Substitutions in a minibinder against a GCN5-related N-acetyltransferase

The target was a GCN5-related N-acetyltransferase from Enterobacterales, possibly a single domain of the protein.

Target sequence: MSLNENAPENALIRQATIEDVPRILELHFAGLQETNSCSADSSLDADLYQFAQHYQRDDARFVVAVSRQEIIVGMGAVVSVAADHYEIKRMRVASHCRRQGIAQQILDELLTFATRHHPLWDILLDSSQTQTAAHRLYENNGFVCYGEALIGGDIPSYLFRRPGLSSTAQ

Starting binder sequence: MTVELSAENAEALLAFFEEQDFDVEFSGDLDDPDGRVTVRQKGHTFVMPASVAARWRERFEAR

This is the structural model for those sequences.
């Protein structure tokens, strides 16, 4: 019996498959349009069009959040970079599903994957400066803003780092 | 949900659909070089320049 109308997280988090890519692209472009971050530079999206090459590897994980209606409403990925650190990318939750804990569920899965595989590695990400809710999410999960950059040459973004667990971490 | 694509993103999308052997449906006036048309895959809808879609339609219809 439902006891809480505002209960967060009625989404299932699962690994994405290549059949999910059209929906993944929908979420991606809808998010860019929402923030007026649509760029003509298709090189920024190459990973999504080459999904198997970038995400169907042992050292990467792309997940989707699936609603009770079997609709993908969120996504996110983590990939190893140069056998040196992880990068989180493609974090997105559909606008009508925000503030329900879905982004946190996605992030938890990605952080679990990363820390199980390489607990000492840093995890990096960039986030558009207009995505203030995402910045709070990352800061609440151990990420610290360390800089700014123009992503794709024209998207003002903050750079975030979550330090890996050192031998002194408890 | 309707996603509008640049010409470059449209090219990349259609190449991906072809590589994956996905079924796609084209609708709209593909003969209007200044127009935009709709490409649909399993209910996912993408709007793109007609000029791009026209170049790719033959490849999908030949399958």
């Amino acid at each position: 019996m439902s006891l809480n109308e505002n209960a967060p997280e009625n989404a299932l988090i699962r690994q994405a498959t290549i059949e999910d890519v059209p929906r993944i692209l929908e979420l991606h472009f809808a998010g860019l349009q929402e923030t007026n971050s649509c760029s003509a530079d298709s090189s920024l999206d190459a990973d999504l069009y080459q999904f198997a090459q970038h995400y169907q590897r042992d050292d990467a994980r792309f997940v989707v959040a699936v609603s009770r209606q079997e609709i993908i409403v969120g996504m996110g990925a983590v990939v190893s970079v140069a056998a040196d650190h992880y990068e989180i990318k493609r974090m997105r939750v559909a606008s009508h599903c925000r503030r329900q804990g879905i982004a946190q569920q996605i992030l938890d899965e990605l952080l679990t994957f990363a820390t199980r595989h390489h607990p000492l590695w840093d995890i990096l990400l960039d986030s558009s400066q207009t995505q203030t809710a995402a910045h709070r999410l990352y800061e609440n999960n151990g990420f610290v803003c360390y800089g700014e950059a123009l992503i794709g040459g024209d998207i003002p973004s903050y750079l975030f780092r979550r330090p890996g667990l050192s031998s002194t971490a408890q | 949900m309707t996603v509008e694509l640049s010409a470059e993103n449209a090219e990349a999308l259609l190449a991906f659909f072809e590589e994956q052997d996905f079924d796609v449906e084209f609708s709209g006036d593909l003969d209007d070089p200044d127009g935009r048309v709709t490409v649909r895959q399993k209910g996912h809808t993408f709007v793109m320049p007609a000029s791009v879609a026209a170049r790719w339609r033959e490849r999908f219809e030949a399958r």

All structures and binding changes described here were computed, and none was measured in the lab.

The first mutant was Glu8Leu, in the binder's first helix, where the glutamate only grazed target Ala40 and Ser42. It was predicted to be a stronger binder than the starting design and became the running best. Leucine made equally little contact, but the neighboring Asn9 gained a hydrogen bond to the backbone of target Ser39, so any benefit may have been indirect.

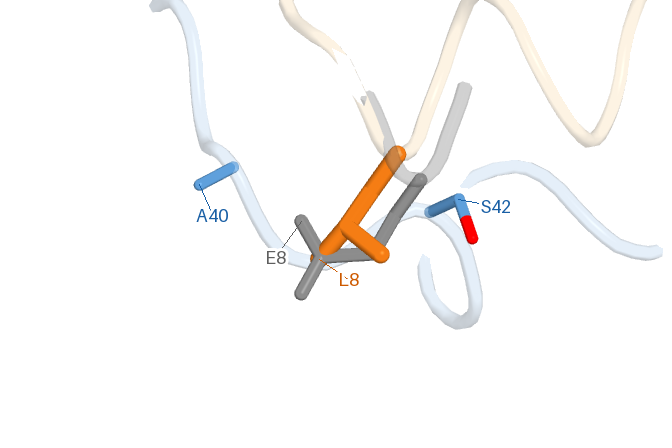
Glu8Leu beside target Ala40 and Ser42, with the old side chain in gray, the new one in orange and target residues in blue. Here and below, any dashes link polar atoms that lie close in one sampled model; a bond that most other predictions lack is treated as absent in the text.

His44Arg changed a residue in the binder's fourth strand that lay against target Pro22, Arg23 and Glu26 and hydrogen-bonded to that glutamate. The variant was dropped, with weaker predicted binding. Arginine kept Pro22 and Arg23 but left Glu26, and the binder's hydrogen bonds from the Thr45 backbone to Glu26 and from Asn9 to Ser39 also disappeared. The compact ring probably reached Glu26 more readily than a long side chain bringing positive charge near Arg23.

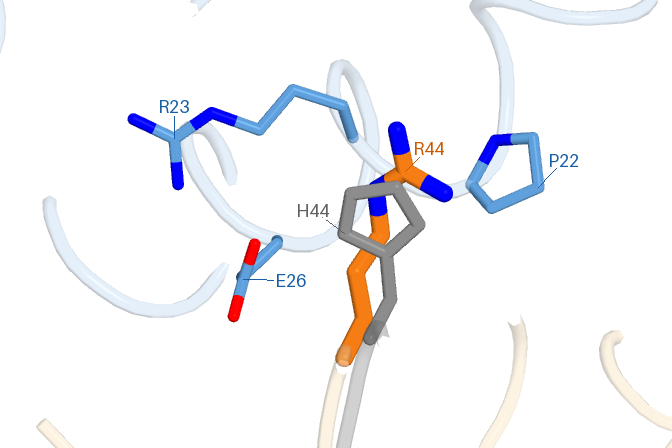
His44Arg with target Pro22, Arg23 and Glu26.

Asn9His/Leu13Phe altered two residues of the first helix. Asn9 touched target Phe29 and Ser42 besides bonding to Ser39, while Leu13 rested on target Tyr49. With the pair in place, modelled affinity fell. His9 added target Ala40, Asp45 and a hydrogen bond to Tyr49, and Phe13 reached target Leu25. However, binder His44 lost Pro22 and Thr45 lost its bond to Glu26. This mutant alone could not show which substitution was responsible.

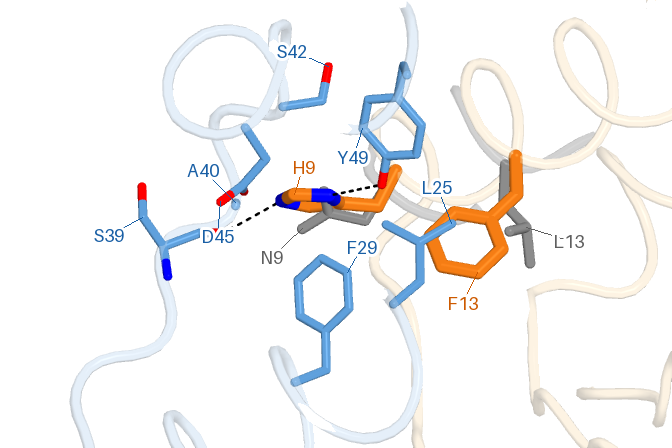
Asn9His/Leu13Phe with target Leu25, Phe29, Ser39, Ala40, Ser42, Asp45 and Tyr49.

Ala12Met lengthened another helix residue resting on target Tyr49. It was predicted to bind about as well as the running best and was not kept. Methionine found no additional partner, and binder Asn9 traded its bond to Ser39 for one to Tyr49. The extra length apparently fitted without adding anything useful.

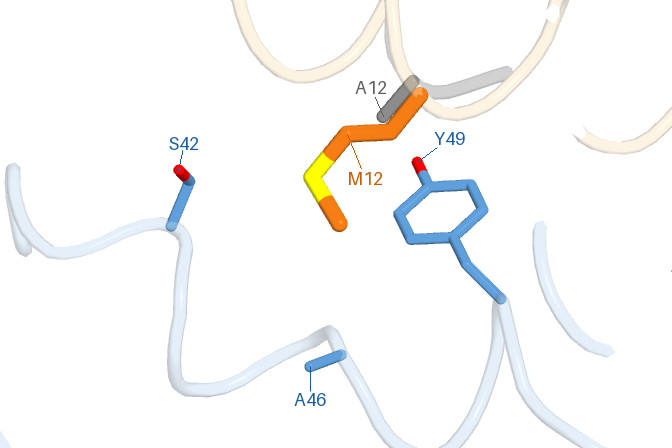
Ala12Met with target Ser42, Ala46 and Tyr49.

Gln20His came at the far end of that helix, where glutamine leaned on target Ile18. The variant was a keeper, with better predicted binding, and joined Leu8 in the running best. Histidine held the same contact, while binder Phe46 shifted from target Pro22 to Leu25 and Asn9 lost its bond to Ser39. A flat, less flexible ring may have covered the hydrophobic isoleucine better.

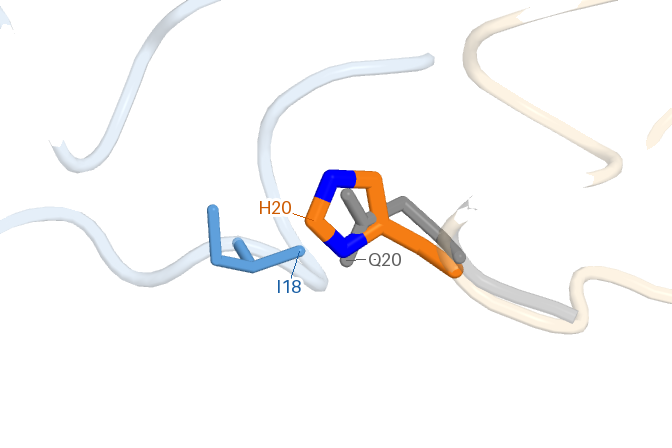
Gln20His with target Ile18.

Leu13Phe was then made alone, replacing the leucine on target Tyr49. Expected affinity fell sharply. The ring again reached target Leu25, and binder Phe16 picked up target Ile18, but the His44 contact with Pro22 and the Thr45 bond to Glu26 were lost as before. The larger side chain probably pushed the binder's fourth strand out of position.

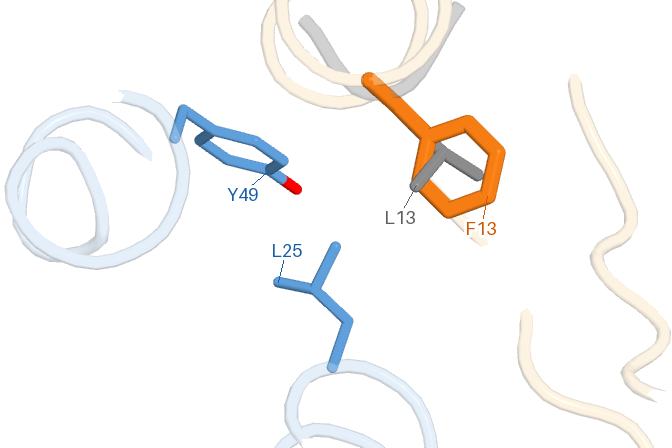
Leu13Phe with target Leu25 and Tyr49.

Gly43Tyr placed a large ring in a binder loop that had just brushed target Glu26. The mutant was computed to be an equally effective binder and was set aside. Tyrosine made no lasting contact with the target, which suggested that this position lay outside the useful interface.

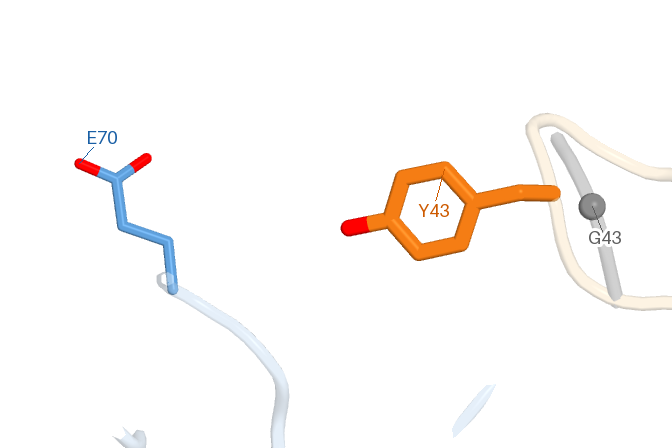
Gly43Tyr with target Glu70.

Glu58Asp shortened a residue in the binder's second helix that had no stable target contact. Predicted binding was worse, and the variant was dropped. Aspartate likewise stayed clear of the target, although binder Phe46 lost Leu25. Its poorer helix propensity might have mattered, but the contacts offered no clear explanation.

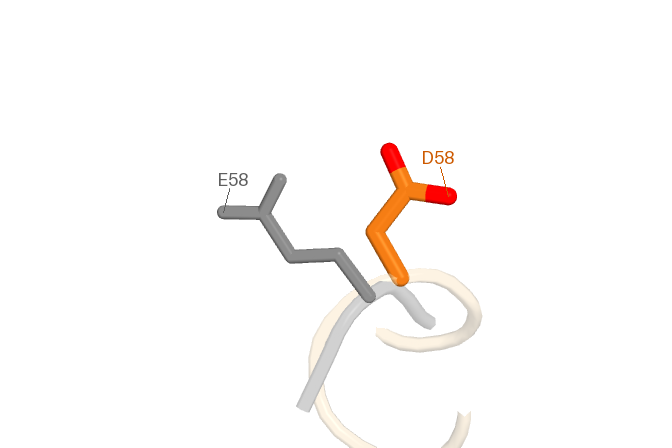
Glu58Asp, with no target residue close enough to draw.

Asn9Leu removed an amide that, in the running best, touched target Phe29 and hydrogen-bonded to the backbone of target Ala40. Modelled affinity dropped steeply. Leucine lay against target Phe29, Ser42 and Tyr49 but could not make the hydrogen bond, and binder Thr45 and Phe46 lost Glu26 and Leu25, respectively. The exposed backbone of this target loop seemed to need a polar partner.

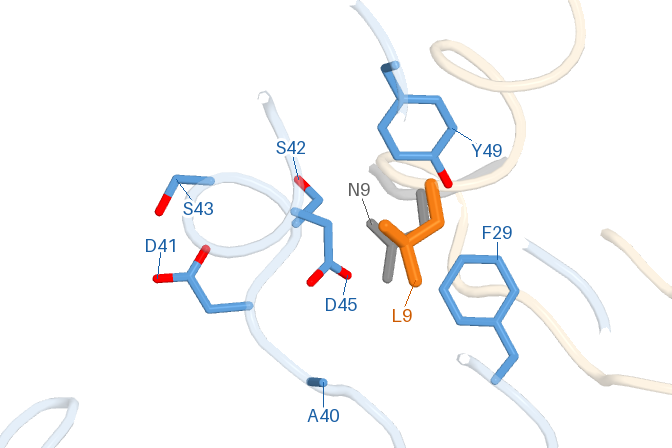
Asn9Leu with target Phe29, Ala40, Asp41, Ser42, Ser43, Asp45 and Tyr49.

His20Arg replaced the ring on target Ile18. It was predicted to be a far weaker binder than the running best. The complex could not be modelled reliably, so no new contacts could be assigned. A long, charged side chain may have suited the hydrophobic spot less well than glutamine or histidine.

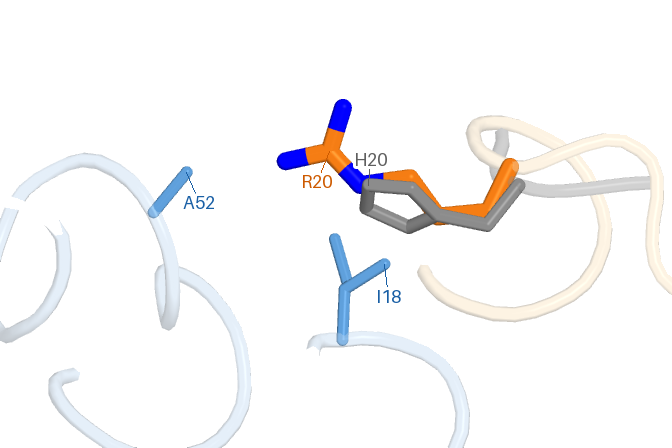
His20Arg with target Ile18 and Ala52.

Met1Leu/Phe22Leu changed the binder's first residue, which touched target Ala30, and a loop ring spanning target Ile18, Glu19 and Pro22. The variant was dropped, its predicted binding much worse. Leu1 kept Ala30, but Leu22 only skimmed the proline, which binder His44 lost and Phe46 regained. The missing aromatic surface was the likelier cause, though neither substitution was tested alone.

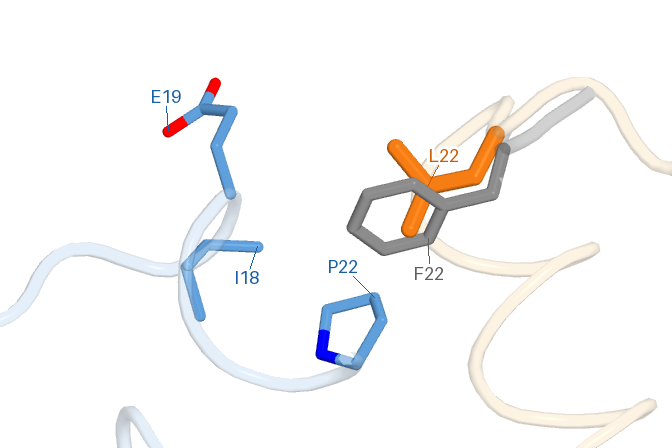
Phe22Leu with target Ile18, Glu19 and Pro22.

Leu8Glu/Asn9His restored the original glutamate in place of a leucine that by now had no steady contact, and replaced the asparagine on target Phe29 and Ala40. Expected affinity rose, and the mutant became the running best, retaining His20. His9 nestled among target Phe29, Ala40, Asp41, Ser42, Asp45 and Tyr49, hydrogen-bonding to Tyr49 and the Ser39 backbone. Glu8 bonded to the Ser42 backbone despite the like charge of nearby Asp41, and binder Phe46 regained Pro22. Histidine plausibly combined packing with the polarity that Leu9 had lacked, but the credit belonged to the pair.

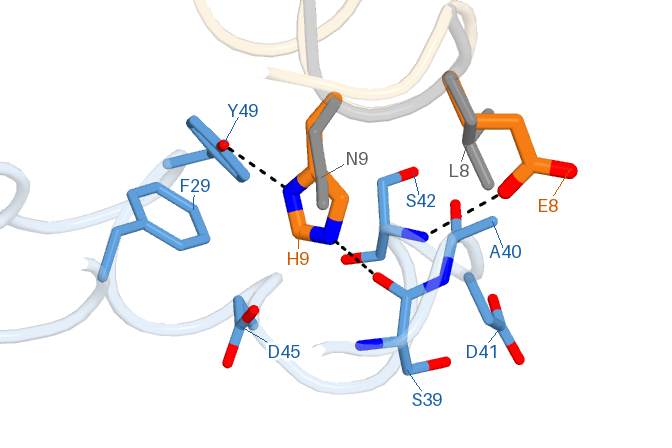
Leu8Glu/Asn9His with target Phe29, Ser39, Ala40, Asp41, Ser42, Asp45 and Tyr49.

Thr2Ala/Leu13Phe changed a binder loop residue that grazed target Gln33, along with the leucine on Tyr49. The mutant was computed to be a weaker binder. Ala2 remained peripheral, Phe13 reached Leu25 and His9 gained a hydrogen bond to Asp45. Binder His44 and Phe46 both left Pro22, and Thr45 lost Glu26, a pattern that pointed toward Phe13.

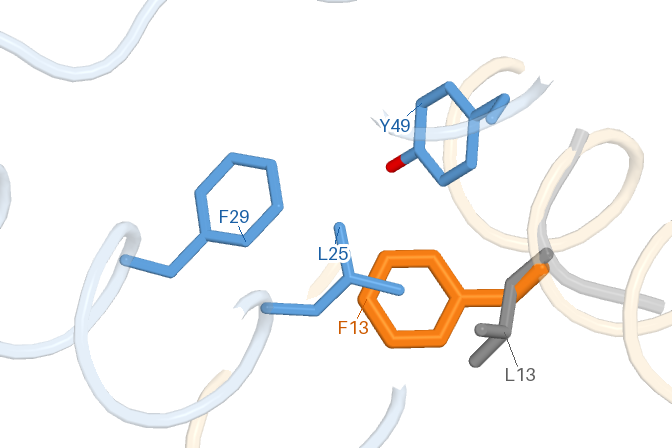
Leu13Phe with target Leu25, Phe29 and Tyr49.

Gly43Ala added a methyl group to the binder loop at the edge of target Glu26. It brought no predicted gain or loss and was not kept. Alanine was just as marginal a contact. The Thr45 bond to Glu26 vanished, suggesting that this bond alone was dispensable.

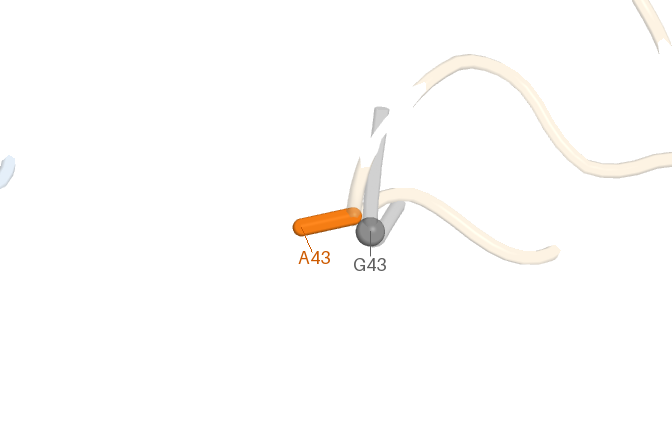
Gly43Ala, with no target residue close enough to draw.

Leu13Phe was next made alone in the running best carrying His9, where the leucine still rested on target Tyr49. Modelled affinity fell by a wide margin. Once more the ring gained Leu25 while binder His44 lost Pro22 and Thr45 lost Glu26. The apparent crowding therefore persisted with either asparagine or histidine at position 9.

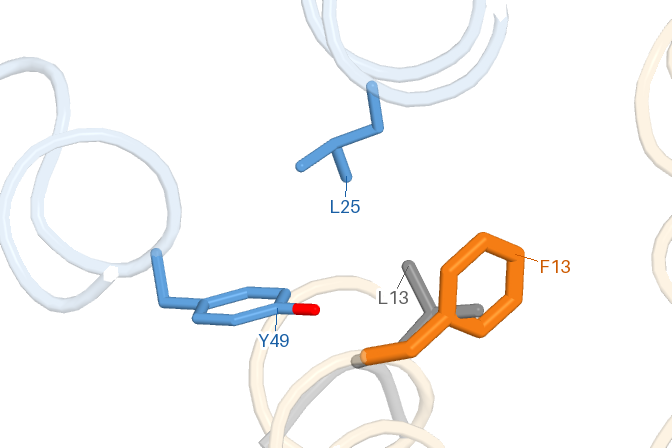
Leu13Phe with target Leu25 and Tyr49.

Ala12Tyr enlarged the binder's alanine on target Tyr49. It was predicted to be a weaker binder than the running best. Tyrosine added target Ser42, but binder Ser6 lost its packing and hydrogen bond with Ala40, and Glu8 exchanged its bond to the Ser42 backbone for one to the side chain. A rigid ring probably disturbed this loop where flexible methionine had been accommodated.

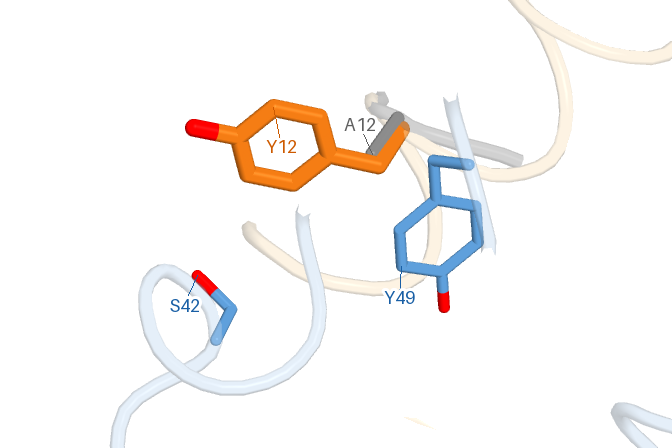
Ala12Tyr with target Ser42 and Tyr49.

Arg40Glu reversed a charge in the binder's third strand, at a residue with no persistent target contact. The variant was kept for its better predicted binding. Glutamate made no steady contact either, and the Thr45 bond to Glu26 was lost, so the contacts did not explain the gain.

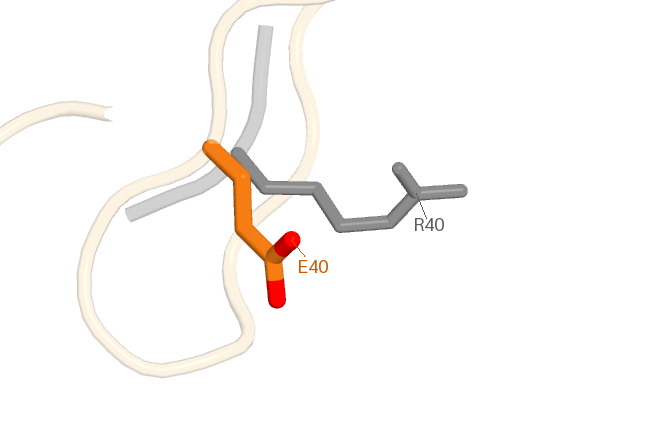
Arg40Glu, with no target residue close enough to draw.

That mutant was the best overall, differing from the start by Asn9His/Gln20His/Arg40Glu. Its interface was modelled with confidence, and it was predicted to bind far better than the starting design.

Final binder sequence: MTVELSAEHAEALLAFFEEHDFDVEFSGDLDDPDGRVTVEQKGHTFVMPASVAARWRERFEAR

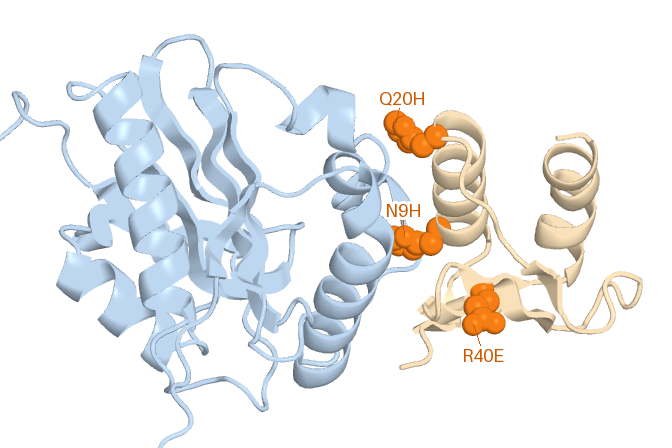
The final complex, with the target in pale blue, the binder in pale orange and side chains that differ from the start as orange spheres.

The predictions favored a binder that covered the target's helical surface from Ile18 to Ala30 while also engaging Tyr49 and the loop around Ala40. At binder position 9 they favored a hydrogen-bonding side chain, best of all histidine paired with Glu8, supported by Ser6 on target Ala40. Target Tyr49 was best served by leucine at binder position 13 and alanine or methionine at 12. Histidine was preferred at binder position 20, on Ile18, and at 44, where it bonded to Glu26. Binder phenylalanines 16, 17, 22 and 46 covered the patch formed by Ile18, Val21 and Pro22, and Val3 and Leu5 covered Phe29, though of these only Phe22 was varied. Away from the interface, glutamate was favored at binder positions 40 and 58 for unclear reasons, while position 43 was indifferent to the changes tried.

The predictions argued against aromatic rings at binder positions 12 and 13, leucine at 9, arginine at 20 or 44 and, less certainly, shrinking Phe22. Extra contact at one position was no advantage when the binder lost its hold on Pro22 or the Ala40 loop in exchange.